# A nanobody against a cysteine-rich CPCC domain protein

The target, a cysteine-rich CPCC domain-containing protein from Sphingomonadales: MSHDAPFKRCCPCCDNRTLDEHADYEICPVCFWEDDGQDDESANEIWGGANGDISLTAARQNYIRIGAADPKNLRHVRAPTEAEAAR

The starting nanobody: QVQLVESGGGLVQPGGSLRLSCAASGSISNLIRSGWYRQAPGKQRELVAHIFIDGDINYADSVKGRFTISRDNAKNTVYLQMNSLKPEDTAVYYCNEIYLKDGASYLSDRNIYASWGQGTQVTVSS

Predicted starting complex, target first:
């Protein structure tokens, strides 16, 4: 709705509108997932890298339970803003 | 605006060593994480190592035991010591700094910003 909202893409982990580009190694400020290009089709795979030994499926479950893609990064996460959570 | 400049790349024989440096041109008041990524032609960029401001370190499995990441906070410089280099380590190496911009208040917006260097070539060849 706002000018900054129309260009934000959803984070594949937490589904909040926090990313500017697709698969550009941006880090979601809400859940701390690094967007390496994993999507629904690859979600059960472990791609490694900055996300470690966690698949996107596992990261999504972690977000629901504790608000972070990975428990190791709990200190870096935050609640989404209204703009980020808006549909 | 933070600019990052990598140095220390070059041509080296297998088994050799190189030390990469990445110096920031400006102040980074709320640094979260520094890292090194690499990209070989036709390949996706991949993480090599990252180091959080609190000292947590992670390495790609392919470099564990051979590479060491470190950071000199006084110099705003992150280093990558690369030992026992192999031809498969050939790539352009990019440094990356992740930080919160303008963080006078920790209660306000915690938007994560990233700066990337332009890259330094590492070539491991006999």
């Amino acid at each position: 709705m706002s000018h900054d909202a129309p260009f934000k893409r959803c984070c594949p982990c937490c589904d909040n509108r926090t990313l500017d580009e697709h698969a550009d190694y941006e880090i979601c400020p809400v859940c701390f997932w690094e967007d390496d290009g994993q999507d629904d089709e690859s979600a059960n795979e472990i791609w490694g890298g900055a996300n470690g030994d966690i698949s996107l499926t596992a990261a999504r479950q972690n977000y629901i339970r504790i608000g972070a893609a990975d428990p190791k990064n709990l200190r870096h996460v935050r609640a989404p803003t209204e703009a980020e959570a808006a549909r | 605006q933070v600019q990052l400049v990598e140095s220390g790349g070059g041509l080296v024989q297998p088994g050799g060593s190189l030390r990469l440096s990445c110096a920031a041109s400006g102040s980074i008041s709320n640094l979260i994480r520094s890292g090194w990524y690499r990209q070989a032609p036709g390949k996706q960029r991949e993480l090599v190592a990252h180091i959080f401001i609190d000292g947590d370190i992670n390495y790609a499995d392919s470099v564990k035991g051979r590479f060491t990441i470190s950071r000199d906070n006084a110099k705003n410089t992150v280093y990558l010591q690369m030992n026992s280099l192999k031809p498969e380590d050939t790539a352009v190496y990019y440094c990356n700094e992740i930080y919160l911009k303008d963080g006078a208040s920790y209660l306000s917006d915690r938007n994560i910003y990233a700066s990337w260097g332009q890259g330094t070539q590492v070539t491991v060849s006999s």

Residues are numbered sequentially along each chain, not by an antibody scheme. All structures and changes in binding were computed, not measured.

The site centered on the target's strand residues Tyr25, Ile27, Phe32 and Glu34, flanked by loops and by helical Arg75 and His76. The nanobody's Arg33 and Tyr37 engaged Glu34, and its Asp54 paired with Arg75. Its Ile32, Phe52, Ile98 and Ile112 covered nonpolar surface, while CDR3 reached target Arg78.

Each variant was compared with its parent, the best design so far. Below, residues belong to the binder unless marked as the target's.

## L100R + S108Y

L100R + S108Y, both in CDR3, was predicted to boost binding and became the parent. Leu100 had lacked steady contacts, whereas the longer, polar arginine hydrogen-bonded to the backbone of target His76. Position 108 remained free, and Arg110 now packed against target Arg78 despite their like charges. The new bond plausibly helped, though neither edit was isolated.

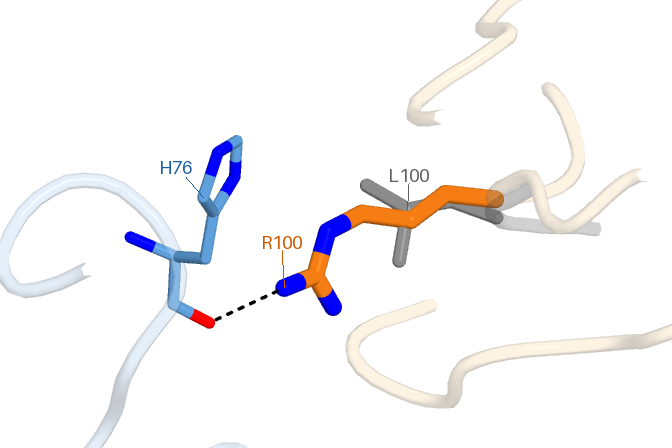
L100R beside target His76, with the old side chain gray, the new one orange and the target blue. Each close-up shows one of several predicted models, with close polar atoms joined by dashes; a bond that most other predictions lack is treated as absent in the text.

## D56W + I98L

D56W + I98L was strongly disfavored by the calculation, which found no reliable pose. In CDR2, Asp56 had formed a salt bridge with target Arg75, something tryptophan cannot do. In CDR3, Ile98 had rested on target Ile27 and Phe32, where leucine's different branching may have fitted poorly.

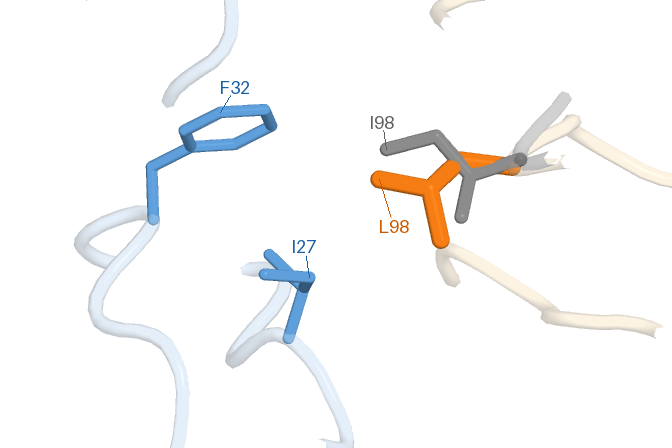
I98L with target Ile27 and Phe32.

## I28T + R100L

Predicted affinity was far lower for I28T + R100L, and the binder could not be placed confidently. Leucine cannot donate Arg100's hydrogen bond to target His76. Yet the starting design had docked with Leu100, and CDR1's Ile28 had no steady contact, so the contacts do not explain so large a loss.

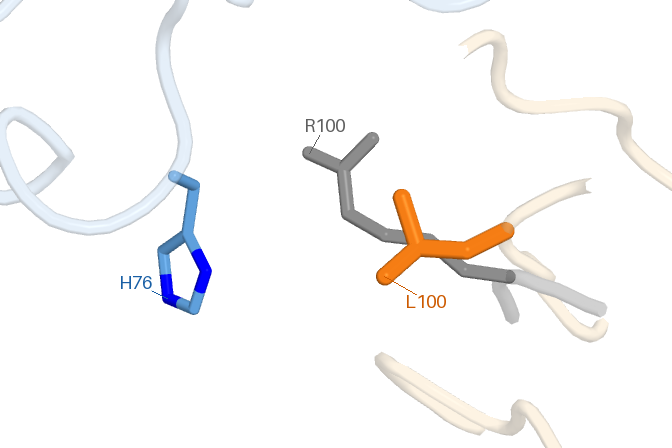
R100L beside target His76.

## I98K + N111T

I98K + N111T left predicted binding about level, and the parent stayed. Lys98 gave up isoleucine's contact with target Phe32 but still packed on target Ile27, while its amine reached target Glu34 and the Tyr25 backbone. Thr111 lost asparagine's hydrogen bond to target Arg78. Gains and losses may have cancelled.

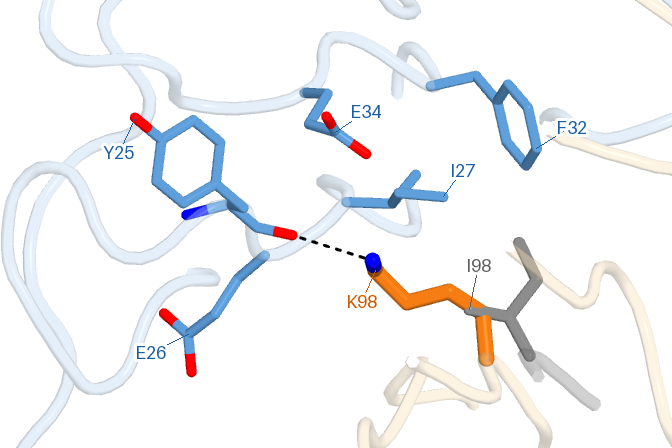
I98K among target Tyr25, Ile27, Phe32 and Glu34.

## D54Y + R110Q

The calculation was essentially indifferent to D54Y + R110Q, which was not kept. In CDR2, Tyr54 traded a salt bridge with target Arg75 for packing against it. Gln110 preserved the backbone hydrogen bond and packing with target Arg78 without arginine's like charge, although Arg100 now lay near that same residue.

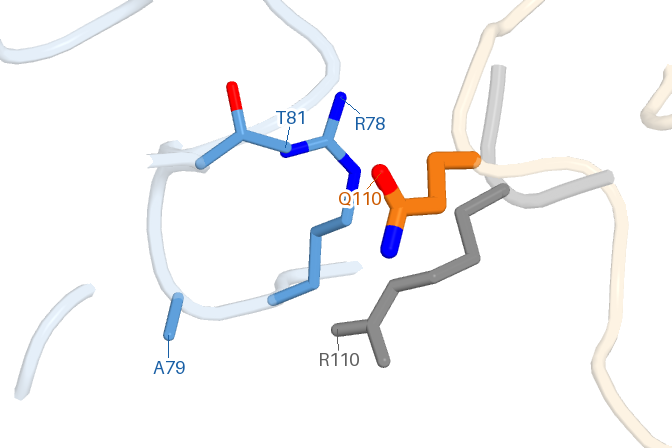
R110Q with target Arg78, Ala79 and Thr81.

## F52L + I112L

F52L + I112L was much less likely to bind, by the model, and gave no convincing pose. CDR2's Phe52 had lain against target Phe32 and His76, and CDR3's Ile112 against target Pro29 and Phe32. Both replacements were hydrophobic, suggesting that this patch also demands a particular shape.

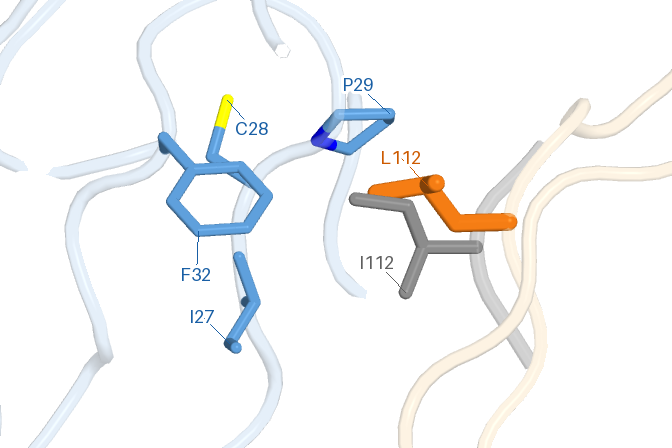
I112L with target Ile27, Pro29 and Phe32.

## R100Y + N111T

R100Y + N111T brought a predicted gain and became the new parent. Tyr100 hydrogen-bonded to target His76, where arginine had bound the backbone. Thr111 gave up the bond to target Arg78 and only grazed target Pro29, while Arg110's like-charge approach to target Arg78 disappeared. Less crowding of positive charges may have helped, but the credit belongs to the pair.

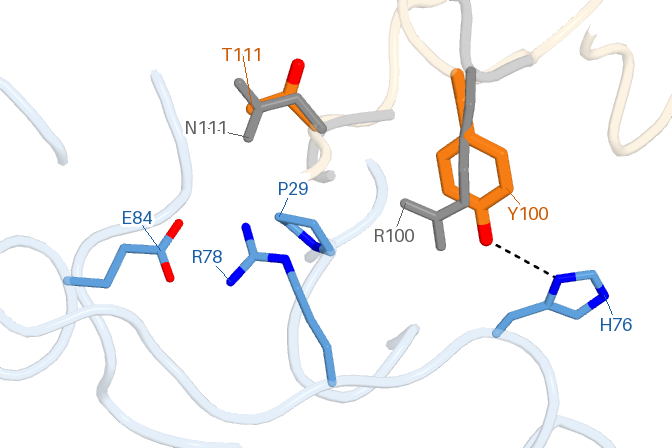
R100Y + N111T with target Pro29, His76 and Arg78.

## S105D + R110S

S105D + R110S, both in CDR3, was predicted to diminish binding sharply, leaving no dependable pose. Ser105 had made no steady contact. Arg110 had hydrogen-bonded to the backbone of target Arg75, a reach probably beyond serine, and through its own backbone to target Arg78.

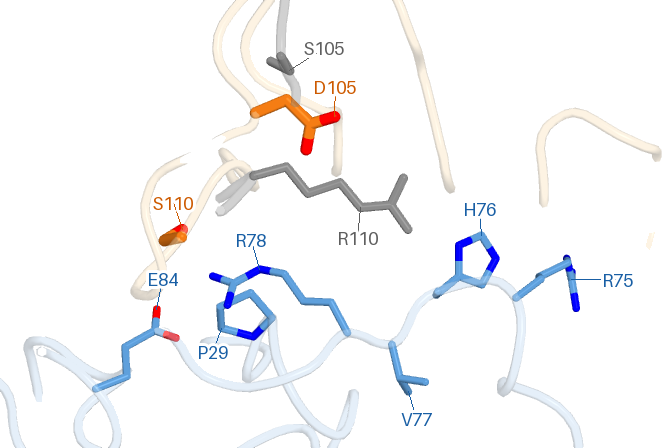
R110S + S105D laid onto the parent's pose, near target Arg75 and Arg78.

## D109T + R110S

Predicted affinity was lower for D109T + R110S. Thr109 packed on target Thr81, which aspartate had only brushed. Ser110 kept the backbone bond to target Arg78 but lost the bond to target Arg75. Serine was thus compatible with docking, though the new packing apparently did not repay the loss.

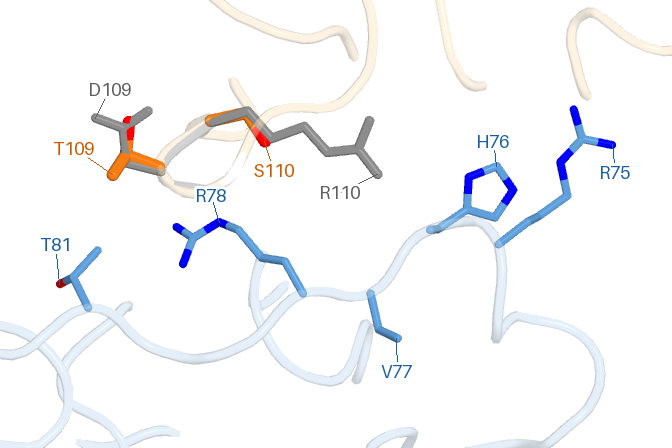
R110S + D109T with target Arg75, Arg78 and Thr81.

## D54E + Y100R

D54E + Y100R was disfavored by the calculation. Though still acidic, Glu54 exchanged the salt bridge to target Arg75 for packing there and a hydrogen bond to target His76. Arg100 replaced tyrosine's bond with bonds to the backbone of target Pro29 and His76, but approached target Arg78, where repulsion may have offset them.

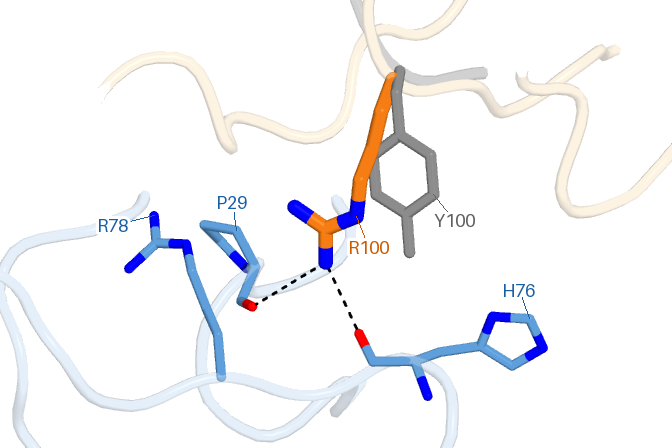
Y100R with target Pro29, His76 and Arg78.

## Y100S + Y108D

Y100S + Y108D produced a large predicted loss. The short Ser100 lost the bond to target His76. Tyr108 had skimmed target Arg78, Ala79 and Thr81, whereas Asp108 just reached target Pro71. The pose shifted and Ile112 left target Ile27 and Phe32, suggesting that one or both tyrosines helped seat CDR3.

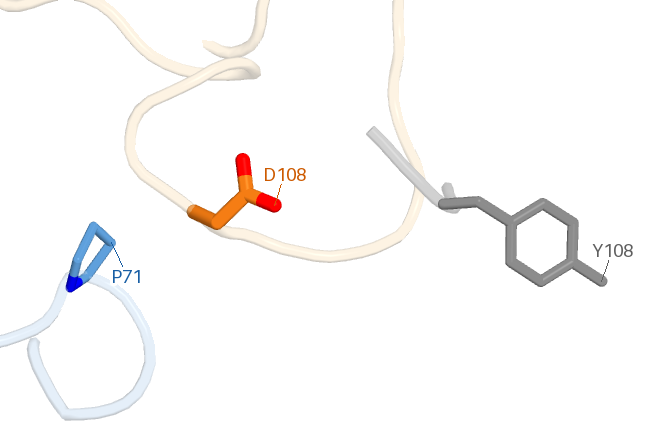
Y108D near target Pro71, with the parent laid onto the new pose.

## L107R + R110K

By the model, L107R + R110K was far less likely to bind, and no trustworthy pose emerged. Leu107 had lightly touched target Arg78, so arginine there risked repulsion. Lysine kept Arg110's charge but lacked its guanidinium group, perhaps compromising the bond to target Arg75.

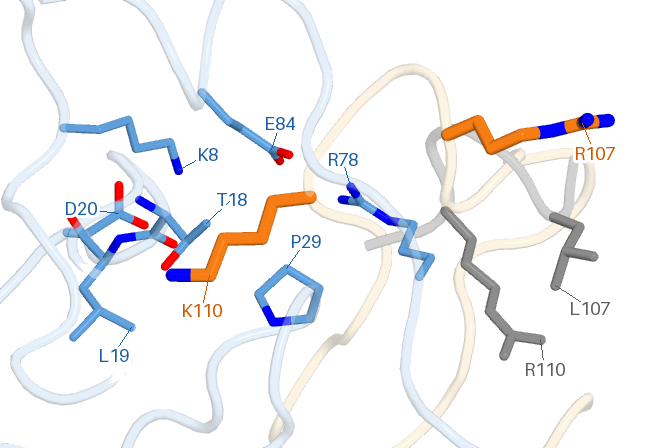
R110K + L107R laid onto the parent's pose, near target Pro29, Arg78 and Glu84.

## R33Y + T111F

R33Y + T111F was heavily disfavored by the calculation, and its placement was uncertain. Tyrosine could not reproduce the salt bridge from CDR1's Arg33 to target Glu34. Phenylalanine also added bulk where Thr111 had only skirted target Pro29. Either could have been responsible.

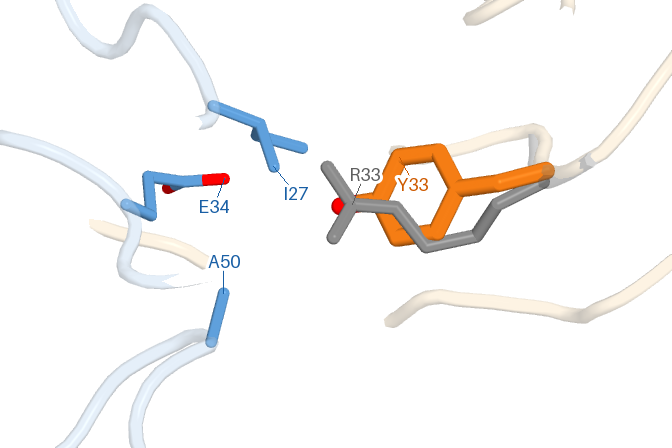
R33Y laid onto the parent's pose, near target Ile27, Glu34 and Ala50.

## Y108D + R110S

Predicted affinity fell steeply with Y108D + R110S. The binder adopted a different pose, with Ser110 making neither of arginine's hydrogen bonds and Asp108 again grazing target Pro71. Both Y108D variants moved, hinting that Tyr108 mattered more than its light contacts implied.

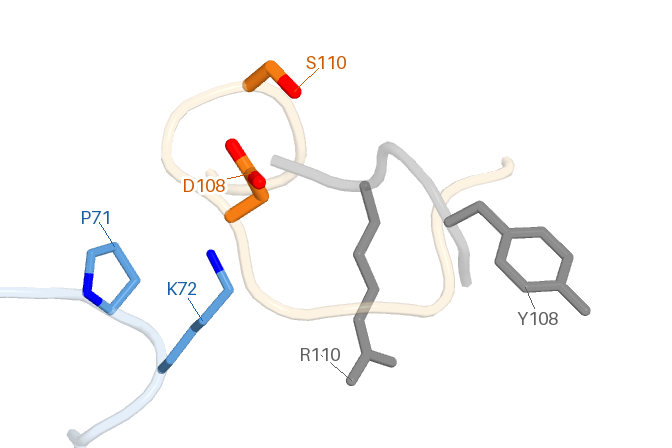
R110S + Y108D near target Pro71 and Lys72, with the parent laid onto the new pose.

## I32F + F52E

I32F + F52E was predicted to diminish binding greatly. In CDR1, the new phenylalanine kept isoleucine's contact with target Phe32 and added target His76. Glu52 gained a salt bridge to target Arg75 but abandoned target Phe32, and framework Leu47 left target Ala50. The ion pair was probably a poor substitute for aromatic packing.

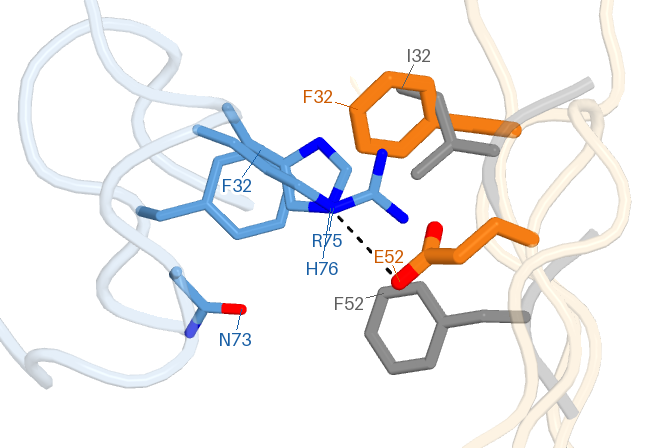
F52E + I32F with target Phe32, Arg75 and His76.

## R33P + N58Y

A large predicted loss followed R33P + N58Y, with no credible pose. Proline removed the salt bridge to target Glu34 and may have strained the backbone. In CDR2, tyrosine enlarged a residue that had scarcely met target Gly49.

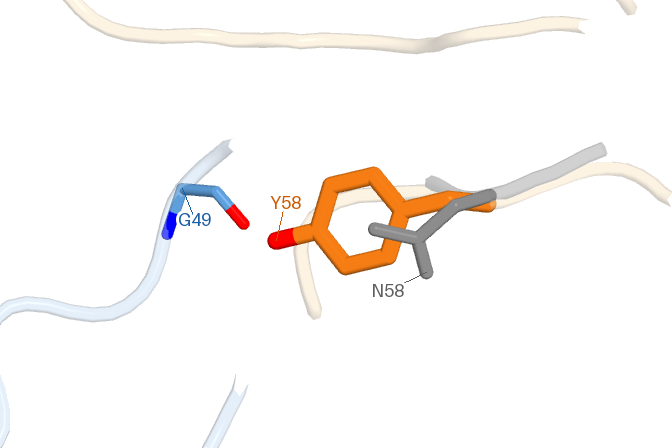
N58Y laid onto the parent's pose, beside target Gly49.

## N58H + Y100R

N58H + Y100R was much less likely to bind, by the model. His58 turned a glancing contact into a hydrogen bond with the backbone of target Gly49, but Arg100 only brushed target His76. Losing tyrosine's bond may have contributed, though the contacts hardly explain the size of the drop.

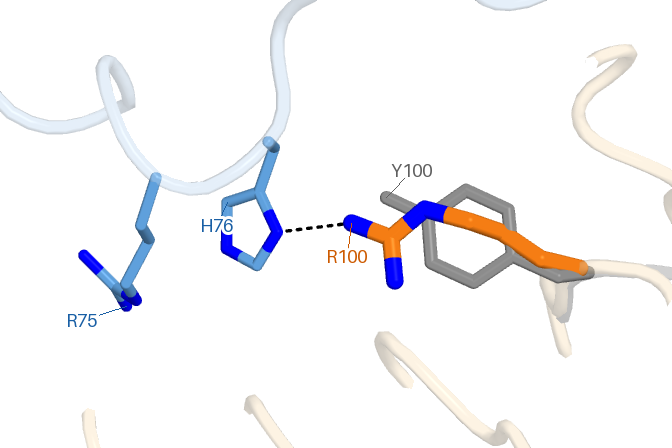
Y100R with target Arg75 and His76.

## Y100S + D109I

The calculation strongly disfavored Y100S + D109I. In a different pose, Ile109 formed a backbone hydrogen bond to target Arg78, which aspartate had only grazed. Ser100 again lost target His76, consistent with a need for reach at this position.

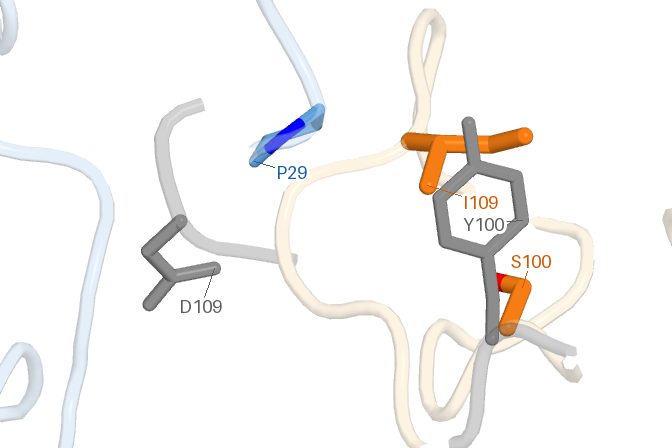
D109I + Y100S near target Pro29, with the parent laid onto the new pose.

## R110G + T111I

Predicted affinity was far lower for R110G + T111I, which could not be docked with confidence. Glycine removed the side chain that had reached target Arg75 and probably loosened CDR3. Isoleucine replaced a small polar residue beside target Pro29 with a larger, nonpolar one.

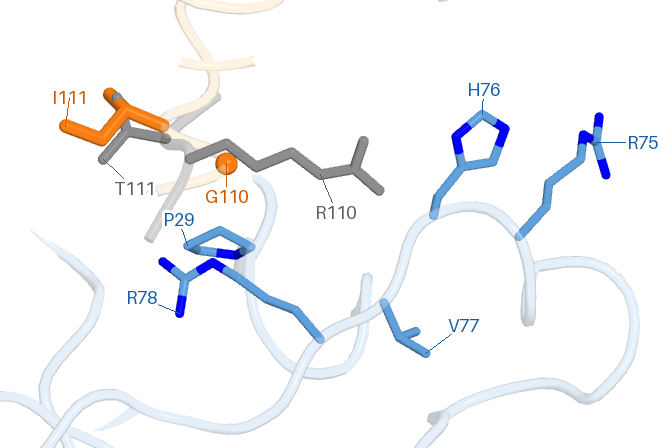
R110G + T111I laid onto the parent's pose, near target Pro29, Arg75 and Arg78.

## What this target wants from a binder

The best design carried L100Y + S108Y + N111T relative to the start: QVQLVESGGGLVQPGGSLRLSCAASGSISNLIRSGWYRQAPGKQRELVAHIFIDGDINYADSVKGRFTISRDNAKNTVYLQMNSLKPEDTAVYYCNEIYYKDGASYLYDRTIYASWGQGTQVTVSS

Its predicted affinity was higher than the starting design's, and its interface was modelled with moderate confidence.

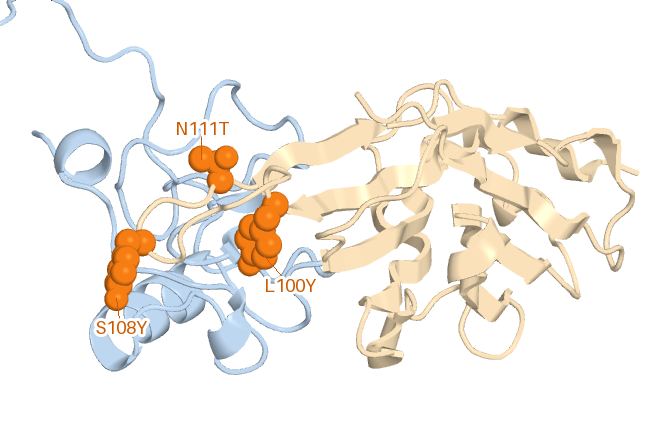
The final complex, with the target pale blue, the binder pale orange and side chains differing from the start as orange spheres.

Because edits came in pairs, preferences at single positions are inferences. The predictions favor keeping a shaped nonpolar surface: Ile32, Phe52, Ile98 and Ile112 over the patch formed by target Ile27, Pro29 and Phe32. They also favor retaining Arg33, which joined Tyr37 in holding target Glu34. Unedited framework residues completed the interface, with Arg45 and Trp116 on target Tyr25, and Leu47 beside CDR2's His50 on target Ala50.

Around target Arg75, His76 and Arg78, the predictions favor long side chains that can hydrogen-bond, especially tyrosine at 100 and arginine at 110, with Tyr108 nearby and Asp54 opposite target Arg75. Lys98 and the combination of Tyr54 with Gln110 appeared tolerable in an earlier parent.

The predictions argue against very short residues at 100 or 110, aspartate at 108, bulky hydrophobes at 111, and replacing Arg33 or Phe52. Neither a conservative-looking substitution nor an added polar contact was enough to ensure that predicted binding held.